The nanobody covered a surface of Trichonephila Sm protein F built mostly from β-strands, where aliphatic and aromatic side chains lay beside exposed glutamates.

Target sequence: MSTVSVPIVNPKPFLRSLVGKWVNVKLKWGLEYRGRLVISDVYMNLQLELVEEYTEKEVHGRMDKLIIRCNNVLHIHELDNEETEKIVQYWQSRGRLEK

Starting nanobody (VHH): QVQLQESGGGLVQAGGSLTLSCAVSGLTSSIDVMGWFRQAPGKEREFVAAIRLIIGATYYTDSVKGRFTISRDNAKNTVFLQMNSLKPEDTAVYYCAAISERRLPRPRREEYYDYWGQGTQVTVSS

Co-folded model of the target and the binder:
């Protein structure tokens, strides 16, 4: 996927495509959060569930839910398969995901 | 400088609830994380809960998860610890603490905290 040089307008379709998926959200100052994207509201606030907080590839916290305001977000992307398997396995081991 | 004042401690029966408050004064715009630690008699001080003020992320030690809730007011000048279903093992002096702006502070790690309150006693009777 290439970067397109356009005004920052109407990012809602991309964010909606991520609802239900496991994502990585990087904040402007470097903290990263991984979780399942539940809601992206009209103000583009992101609600994550089953969340892990990362710095420098280490998990520093886990929480059930986190709402991230859009003005703090540097970028968001869907996790790859390996990354997804790791976070899913953790929450499955805690009884928070079925399978 | 930053000054922290705890309140809300006291004596409560097991199963009861208390709300601790931490009022923050001074140069409050520099505070990134607020946390609660506790120290029981004869034990080392331990992490209880923390909140990142900008993003609202919260952290809890396992023994209090589901029973304690950390929160803050919209002005970020007061942080609360709601303690429900209290047990005698929760008896301790509770300290409010704060981390000044750092790039990537670690809220569970006591060494990251720059400011500390005087502590408030919580006693849970059986």
């Amino acid at each position: 996927m290439s970067t397109v040089s356009v005004p920052i307008v109407n990012p809602k379709p991309f964010l909606r495509s991520l609802v239900g998926k496991w994502v990585n959200v990087k904040l402007k100052w470097g903290l990263e959060y991984r979780g399942r994207l539940v809601i992206s509201d009209v103000y583009m606030n992101l609600q994550l569930e089953l969340v892990e907080e990362y710095t420098e590839k280490e998990v520093h916290g886990r929480m059930d839910k986190l709402i991230i305001r859009c003005n703090n977000v540097l970028h968001i992307h869907e996790l790859d398969n390996e990354e997804t398997e790791k976070i899913v396995q953790y929450w499955q081991s805690r009884g928070r995901l079925e399978k | 400088q930053v000054q922290l004042q705890e309140s809300g401690g006291g004596l409560v029966q097991a199963g009861g609830s208390l709300t601790l408050s931490c009022a923050v004064s001074g140069l409050t715009s520099s505070i990134d994380v607020m946390g609660w630690f506790r120290q029981a008699p004869g034990k080392e001080r331990e992490f209880v809960a923390a909140i990142r003020l900008i993003i609202g992320a919260t952290y809890y030690t396992d023994s209090v998860k589901g029973r304690f809730t950390i929160s803050r007011d919209n002005a970020k000048n007061t942080v609360f610890l709601q303690m429900n279903s209290l047990k005698p093992e929760d008896t301790a002096v509770y300290y409010c603490a704060a981390i000044s702006e750092r790039r990537l502070p670690r809220p569970r790690r006591e060494e990251y905290y720059d400011y500390w309150g005087q502590g408030t006693q919580v006693t849970v009777s059986s």

Both chains are numbered sequentially, without an antibody numbering scheme. At the start, the binder's CDR2 set I54 against target W29, I55 against target L27 and I68, and A57 against target Y33 and M63, while binder R52 and Y59 made polar contacts with target E53. In CDR3, L104 lay across target G30, L31 and T55, and R106 formed a salt bridge with target E58. All structures and changes in binding described here were computed, and none was measured. Each round mutated the running best and was compared with it.

## Round 1

With I55→H/L104→F, predicted affinity was far lower. The variant could not be placed reliably on the target. Both original side chains were aliphatic and met largely nonpolar surface, so a polar imidazole or a bulkier phenyl ring may have fitted poorly, although the two effects could not be separated.

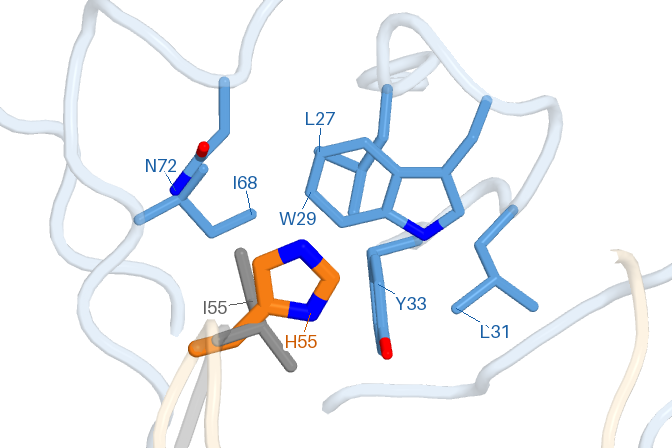
I55→H laid onto the earlier pose near target L27, Y33 and I68, with the old side chain gray, the new one orange and target residues blue. Dashes in these pictures mark polar contacts in a single prediction; a bond that most other predictions lack is treated as absent in the text.

## Round 2

I54→S came out far behind in the prediction. Binder I54 had rested against the indole of target W29, and with serine there was no dependable model of the complex. A small hydroxyl side chain probably offered too little nonpolar surface to cover the tryptophan.

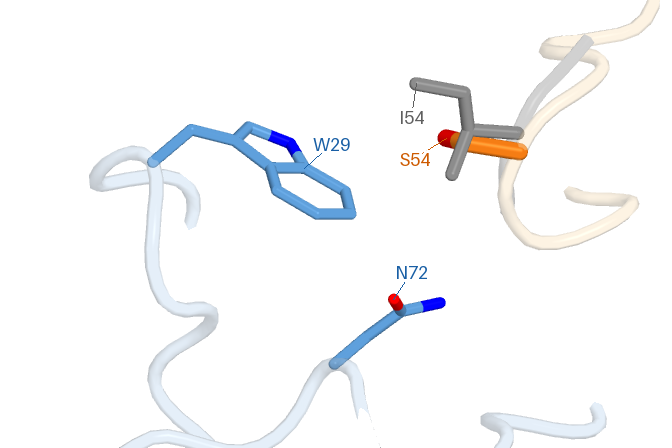
I54→S beside target W29 and N72.

## Round 3

Y59→H gave a much higher predicted affinity and became the running best. The tyrosine had hydrogen-bonded to target E53 and lain against E53 and G61. Histidine kept the hydrogen bond, added one to the backbone of target H60 and leaned on that residue, while binder R52 settled against E53. The compact ring, with its two nitrogens, seemed better suited to bridging these polar partners.

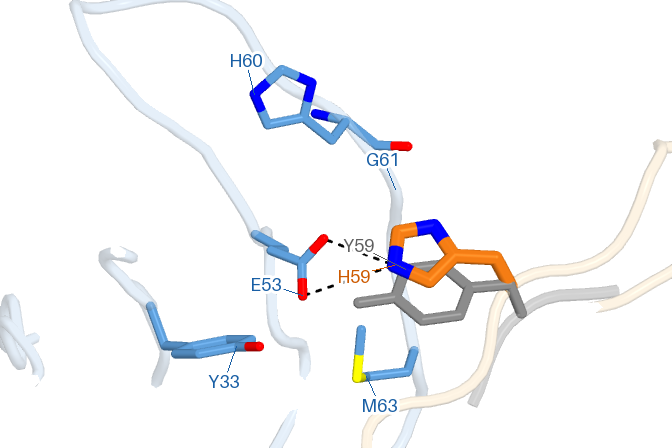
Y59→H with target E53, H60 and G61.

## Round 4

A57→F came out ahead in the prediction and was carried forward. Alanine had reached only target Y33 and M63. Phenylalanine retained these and extended to target V51, E53, G61, R62 and L66, apparently filling a partly hydrophobic hollow that a methyl group had left open.

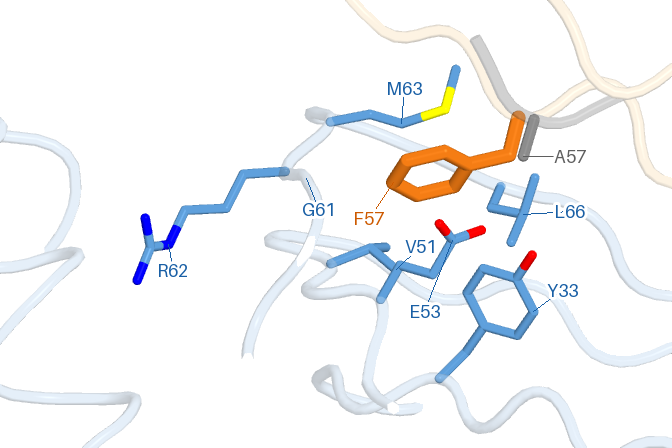
A57→F among target Y33, V51, M63 and L66.

## Round 5

Predicted affinity was far lower for R102→K/R103→A. No reliable binding mode emerged, although binder R102 had made no persistent contact and R103 had only grazed target W29. Such marginal contacts did not explain the size of the loss.

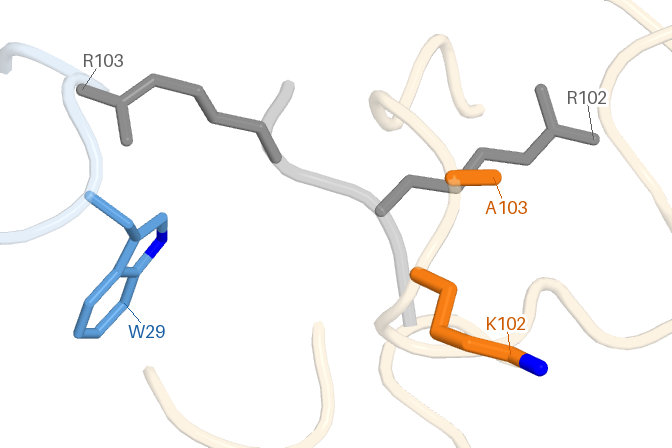
R102→K/R103→A laid onto the earlier pose near target W29.

## Round 6

T58→W/R103→V finished far behind in the prediction. Binder T58 had brushed target R62 and M63, R103 had skimmed target W29, and the variant's placement was uncertain. A large indole between binder F57 and H59 might have crowded CDR2, but a β-branched valine could equally have disturbed CDR3.

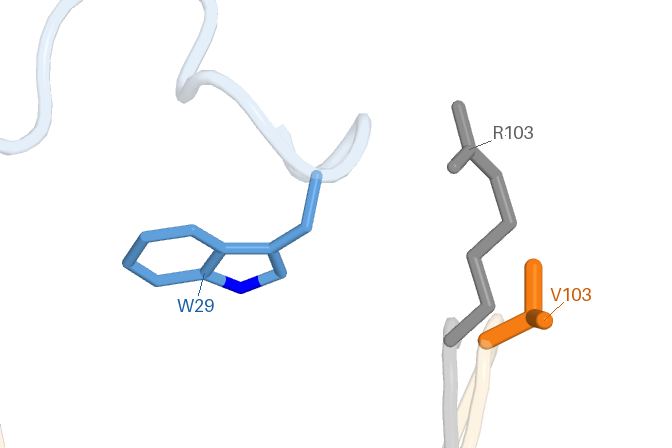
R103→V laid onto the earlier pose beside target W29.

## Round 7

R102→K alone left predicted affinity essentially unchanged and was not retained. Neither arginine nor lysine engaged the target consistently, and the positive charge was conserved. This mutation by itself therefore did not account for the loss in round 5.

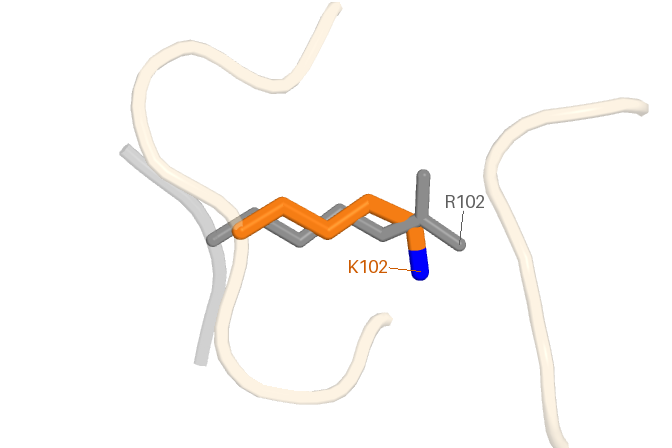
R102→K, with no target residue near enough to be drawn.

## Round 8

For R108→Y, predicted affinity was much lower. Binder R108 had donated a hydrogen bond to the backbone of target H60. Tyrosine found no lasting partner, and the binder moved to a different pose. Losing that bond may have loosened CDR3 in this sequence context.

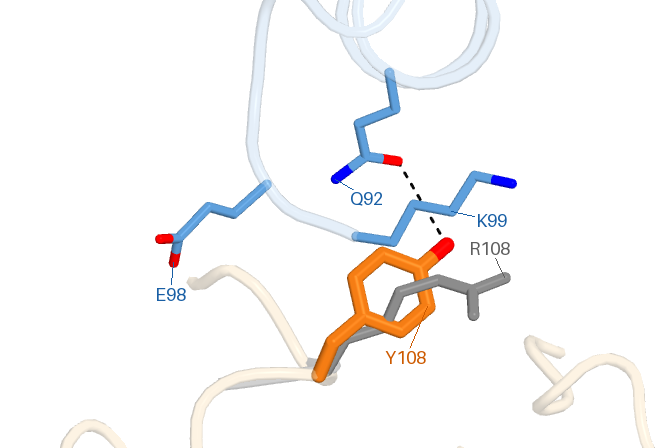
R108→Y near target Q92, E98 and K99, with the old binder laid onto the new pose.

## Round 9

D32→G/R108→Y came out ahead in the prediction, and the pair entered the running best. Binder Y108 now lightly touched target H60, while position 32 in CDR1 made no lasting contact before or after. Binder R102 gained contact with target W29 and P105 with target T55. Binder L104 left target G30 and L31, and H59 no longer leaned on target H60.

Only D32→G distinguished this variant from that of round 8, so it reversed the outcome when Y108 was present. Its effect was presumably indirect, perhaps through removing a charge or letting the loops rearrange. It was not tested with R108 in place.

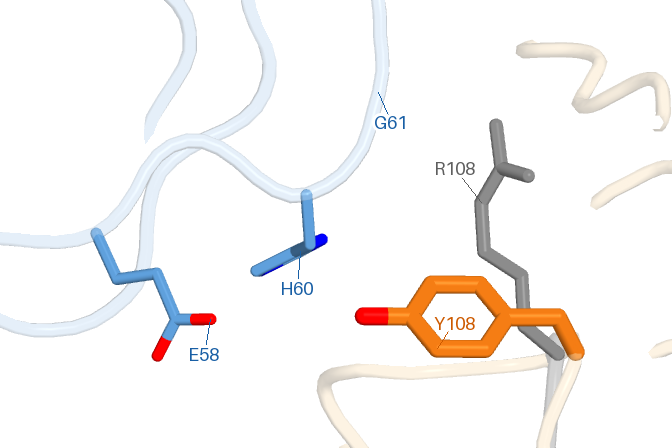
R108→Y beside target E58, H60 and G61.

## Round 10

G56→V made predicted affinity far lower. The glycine had lain just within reach of target M63 and L66, whereas valine held no contact. Binder I55 picked up target L66, but F57 lost target V51. A branched side chain may have distorted a CDR2 turn that relied on glycine's backbone freedom.

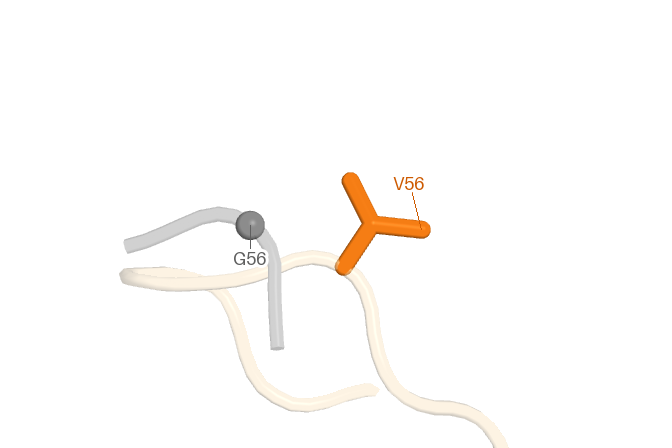
G56→V, with no target residue in drawing range.

## Round 11

The prediction put R52→V/Y108→F far behind. Binder R52 had lain along target L31 and E53 and formed a salt bridge with the latter, while Y108 only brushed target H60. The variant had no trustworthy pose. Valine lacked both the reach and the charge for that bridge, a plausible cause, though the tyrosine hydroxyl was removed too.

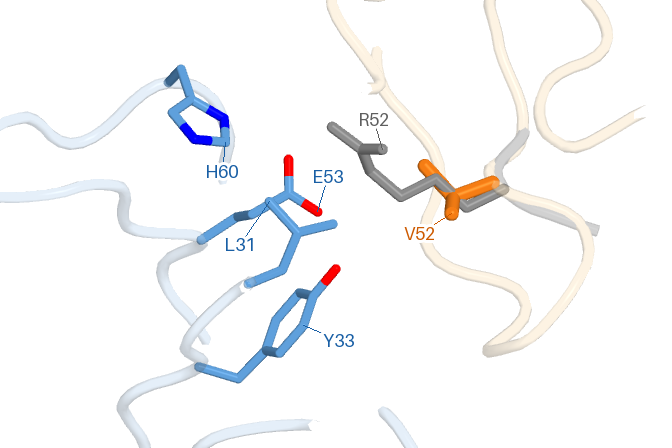
R52→V laid onto the earlier pose near target L31, Y33 and E53.

## Round 12

Predicted affinity was also much lower with R52→K/T58→G. The complex could not be modelled with confidence. Lysine kept the charge but may not have reproduced the guanidinium's geometry against target E53. Alternatively, glycine in place of binder T58, which had only grazed target R62 and M63, may have made CDR2 too flexible.

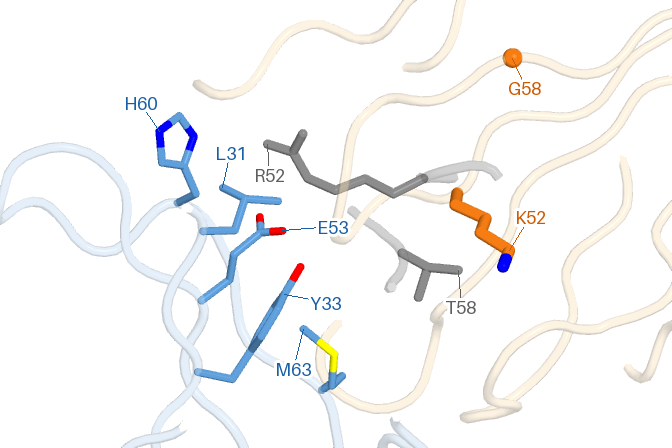
R52→K/T58→G with target L31, E53 and M63.

## Round 13

R102→Y/R103→F fell far behind in the prediction. Binder R102 had rested on target W29, with R103 at the fringe of W29 and L31. Aromatic rings might have been expected to suit those partners, yet no convincing pose resulted. Adjacent rigid rings, or the loss of two charges, may have altered CDR3.

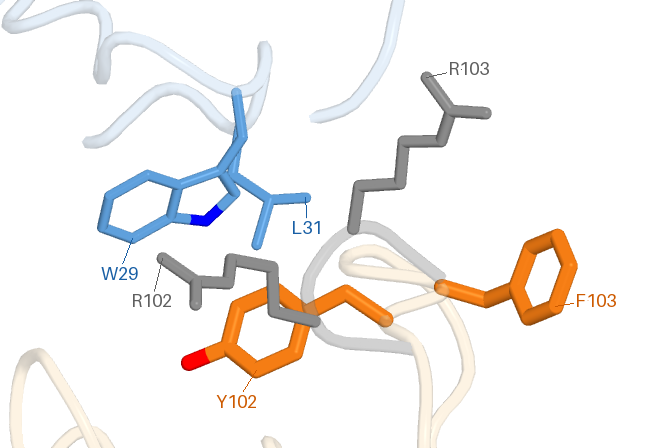
R102→Y/R103→F laid onto the earlier pose near target W29 and L31.

## Round 14

F57→W/R106→L resulted in far lower predicted affinity. Two substantial interactions were changed together, and the binder's position became uncertain. Tryptophan may have been too large for the hollow around target Y33, M63 and L66. Leucine could not preserve the salt bridge to target E58 made by R106, which had also lain against target H60.

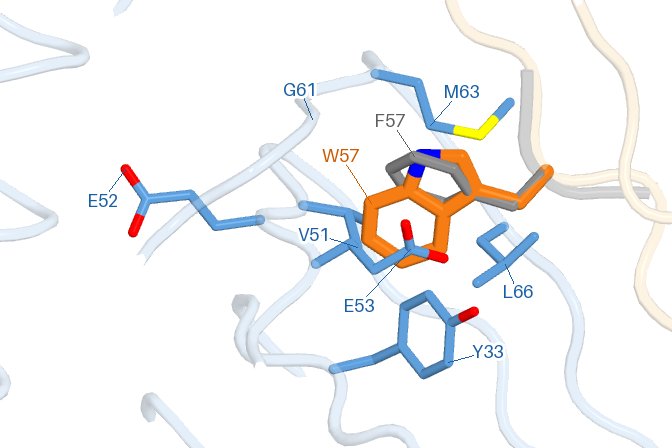
F57→W laid onto the earlier pose among target Y33, V51, M63 and L66.

## Round 15

With I54→M/P105→T, the design came out far behind in the prediction. Methionine still met target W29, as isoleucine had. Binder P105 had rested on target T55 and H60, with a backbone hydrogen bond to H60, and threonine kept none of this. The pose shifted and binder L104 regained target L31. These changes suggested that proline had shaped the loop, but the mutation was not isolated.

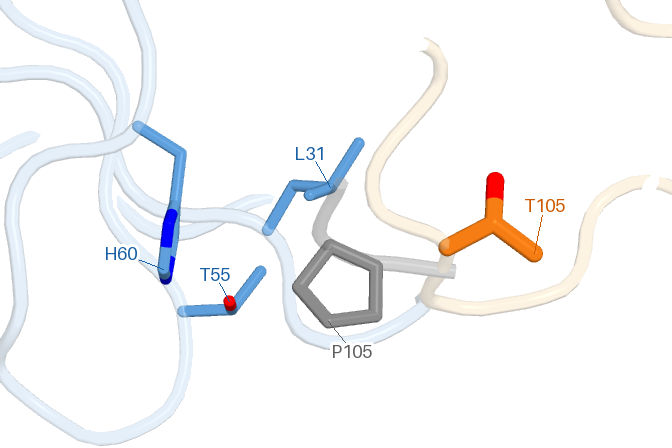
P105→T near target L31, T55 and H60.

## Round 16

R103→A came out about level in the prediction, and the running best stayed as it was. Arginine had skimmed target W29 and L31, while alanine sat against W29. The long charged side chain thus appeared dispensable here. Both mutations of round 5 had now been tolerated singly, although in different backgrounds.

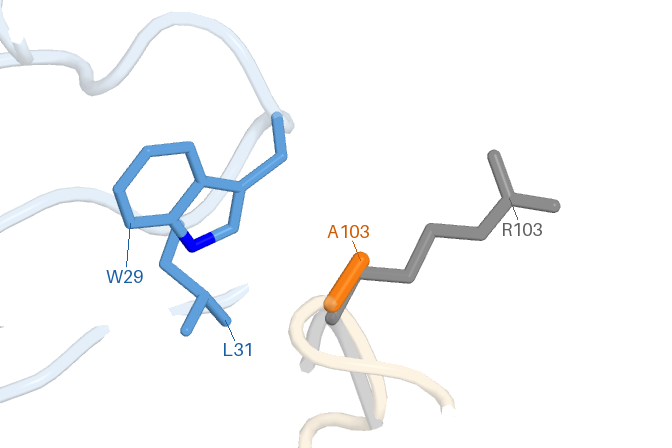
R103→A beside target W29 and L31.

## Round 17

On the reversion F57→A, predicted affinity was far lower. Contact at this position shrank back to target Y33 and M63. Binder I55 gained target I68 and H59 again leaned on target H60, without making up the difference. Together with round 4, this supported the value of a phenyl ring in the hollow.

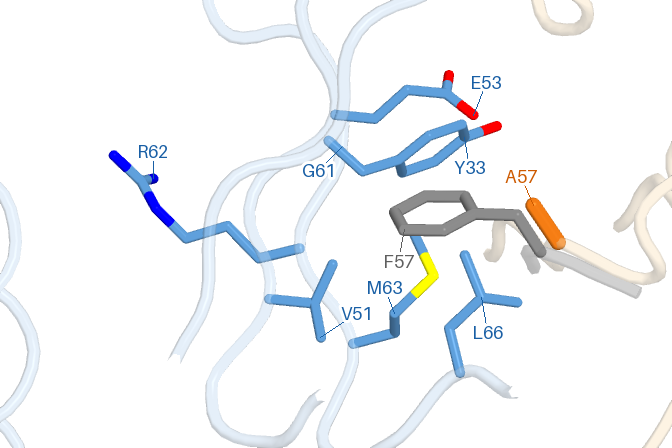
F57→A among target Y33, V51, M63 and L66.

## Round 18

Predicted affinity was higher for R102→K/L104→A, which became the running best. Lysine lay against target W29 as arginine had, and neither leucine nor alanine at binder position 104 held a contact. Elsewhere, binder R106 added a salt bridge to target E56 and Y108 hydrogen-bonded to target H60, while P105 lost target T55. Trimming an unengaged leucine may have let CDR3 resettle. However, R102→K had been neutral only in an earlier background, so neither mutation could be credited alone.

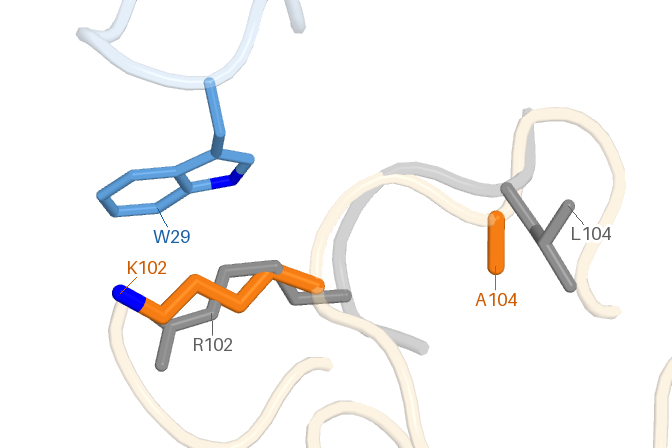
R102→K/L104→A near target W29.

## Round 19

I54→F/Y108→S came out behind in the prediction. Phenylalanine maintained the contact with target W29, but serine lost both the hydrogen bond and the ring contact that binder Y108 had made with target H60. Serine was probably too short to reach, although a poorer fit of F54 could not be excluded.

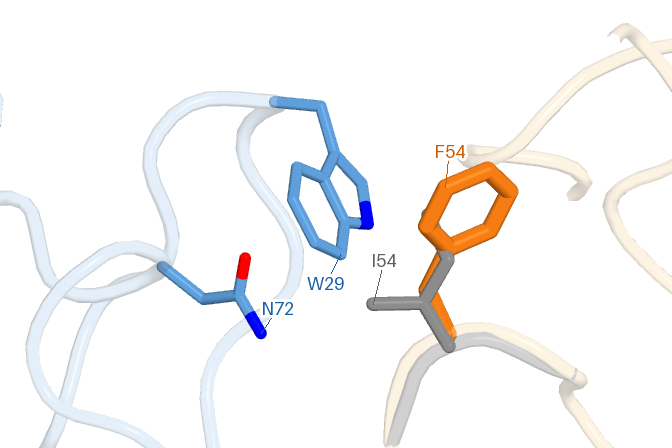
I54→F beside target W29 and N72.

## Final design and target preferences

The best design overall was that of round 18, carrying D32→G/A57→F/Y59→H/R102→K/L104→A/R108→Y. Its interface was modelled with confidence, and its predicted affinity was far higher than that of the starting nanobody.

Final sequence: QVQLQESGGGLVQAGGSLTLSCAVSGLTSSIGVMGWFRQAPGKEREFVAAIRLIIGFTHYTDSVKGRFTISRDNAKNTVFLQMNSLKPEDTAVYYCAAISEKRAPRPYREEYYDYWGQGTQVTVSS

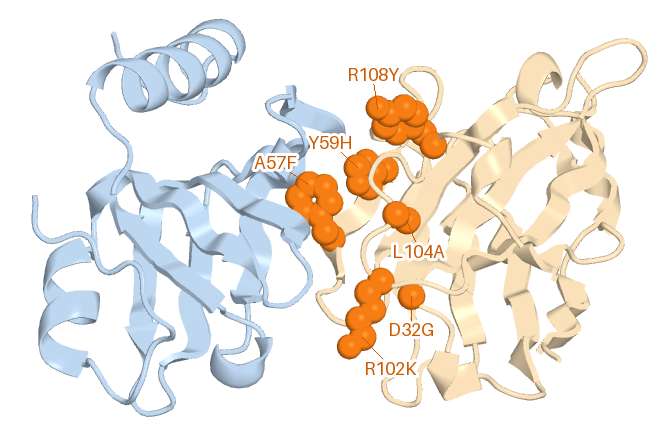
The final complex, with the target pale blue, the binder pale orange and side chains that differ from the start as orange spheres.

The predictions favored a CDR2 combining nonpolar fit with polar anchors. The clearest preferences were phenylalanine at binder position 57, in the hollow lined by target Y33, V51, M63 and L66, and histidine at 59, bridging target E53 and the H60 backbone. Hydrophobic I54 covered target W29, and I55 met target L27 and Y33. Binder R52 paired with target E53, though its replacements were tested only alongside other mutations.

In CDR3, the favored arrangement placed R106 against the acidic target residues E56 and E58, with Y108 at target H60, the tyrosine succeeding only together with G32. Binder K102 and R103 flanked target W29, but arginine at 102 or alanine at 103 was each tolerated as a lone difference, and position 104 needed no large side chain.

The predictions disfavored serine at binder position 54, valine in place of G56 and a return to alanine at 57. With less certainty, because the mutations came in pairs, they argued against replacing R52, I55, T58, P105 or R106, enlarging F57 to tryptophan, shortening Y108 to serine, or putting aromatic rings at both 102 and 103.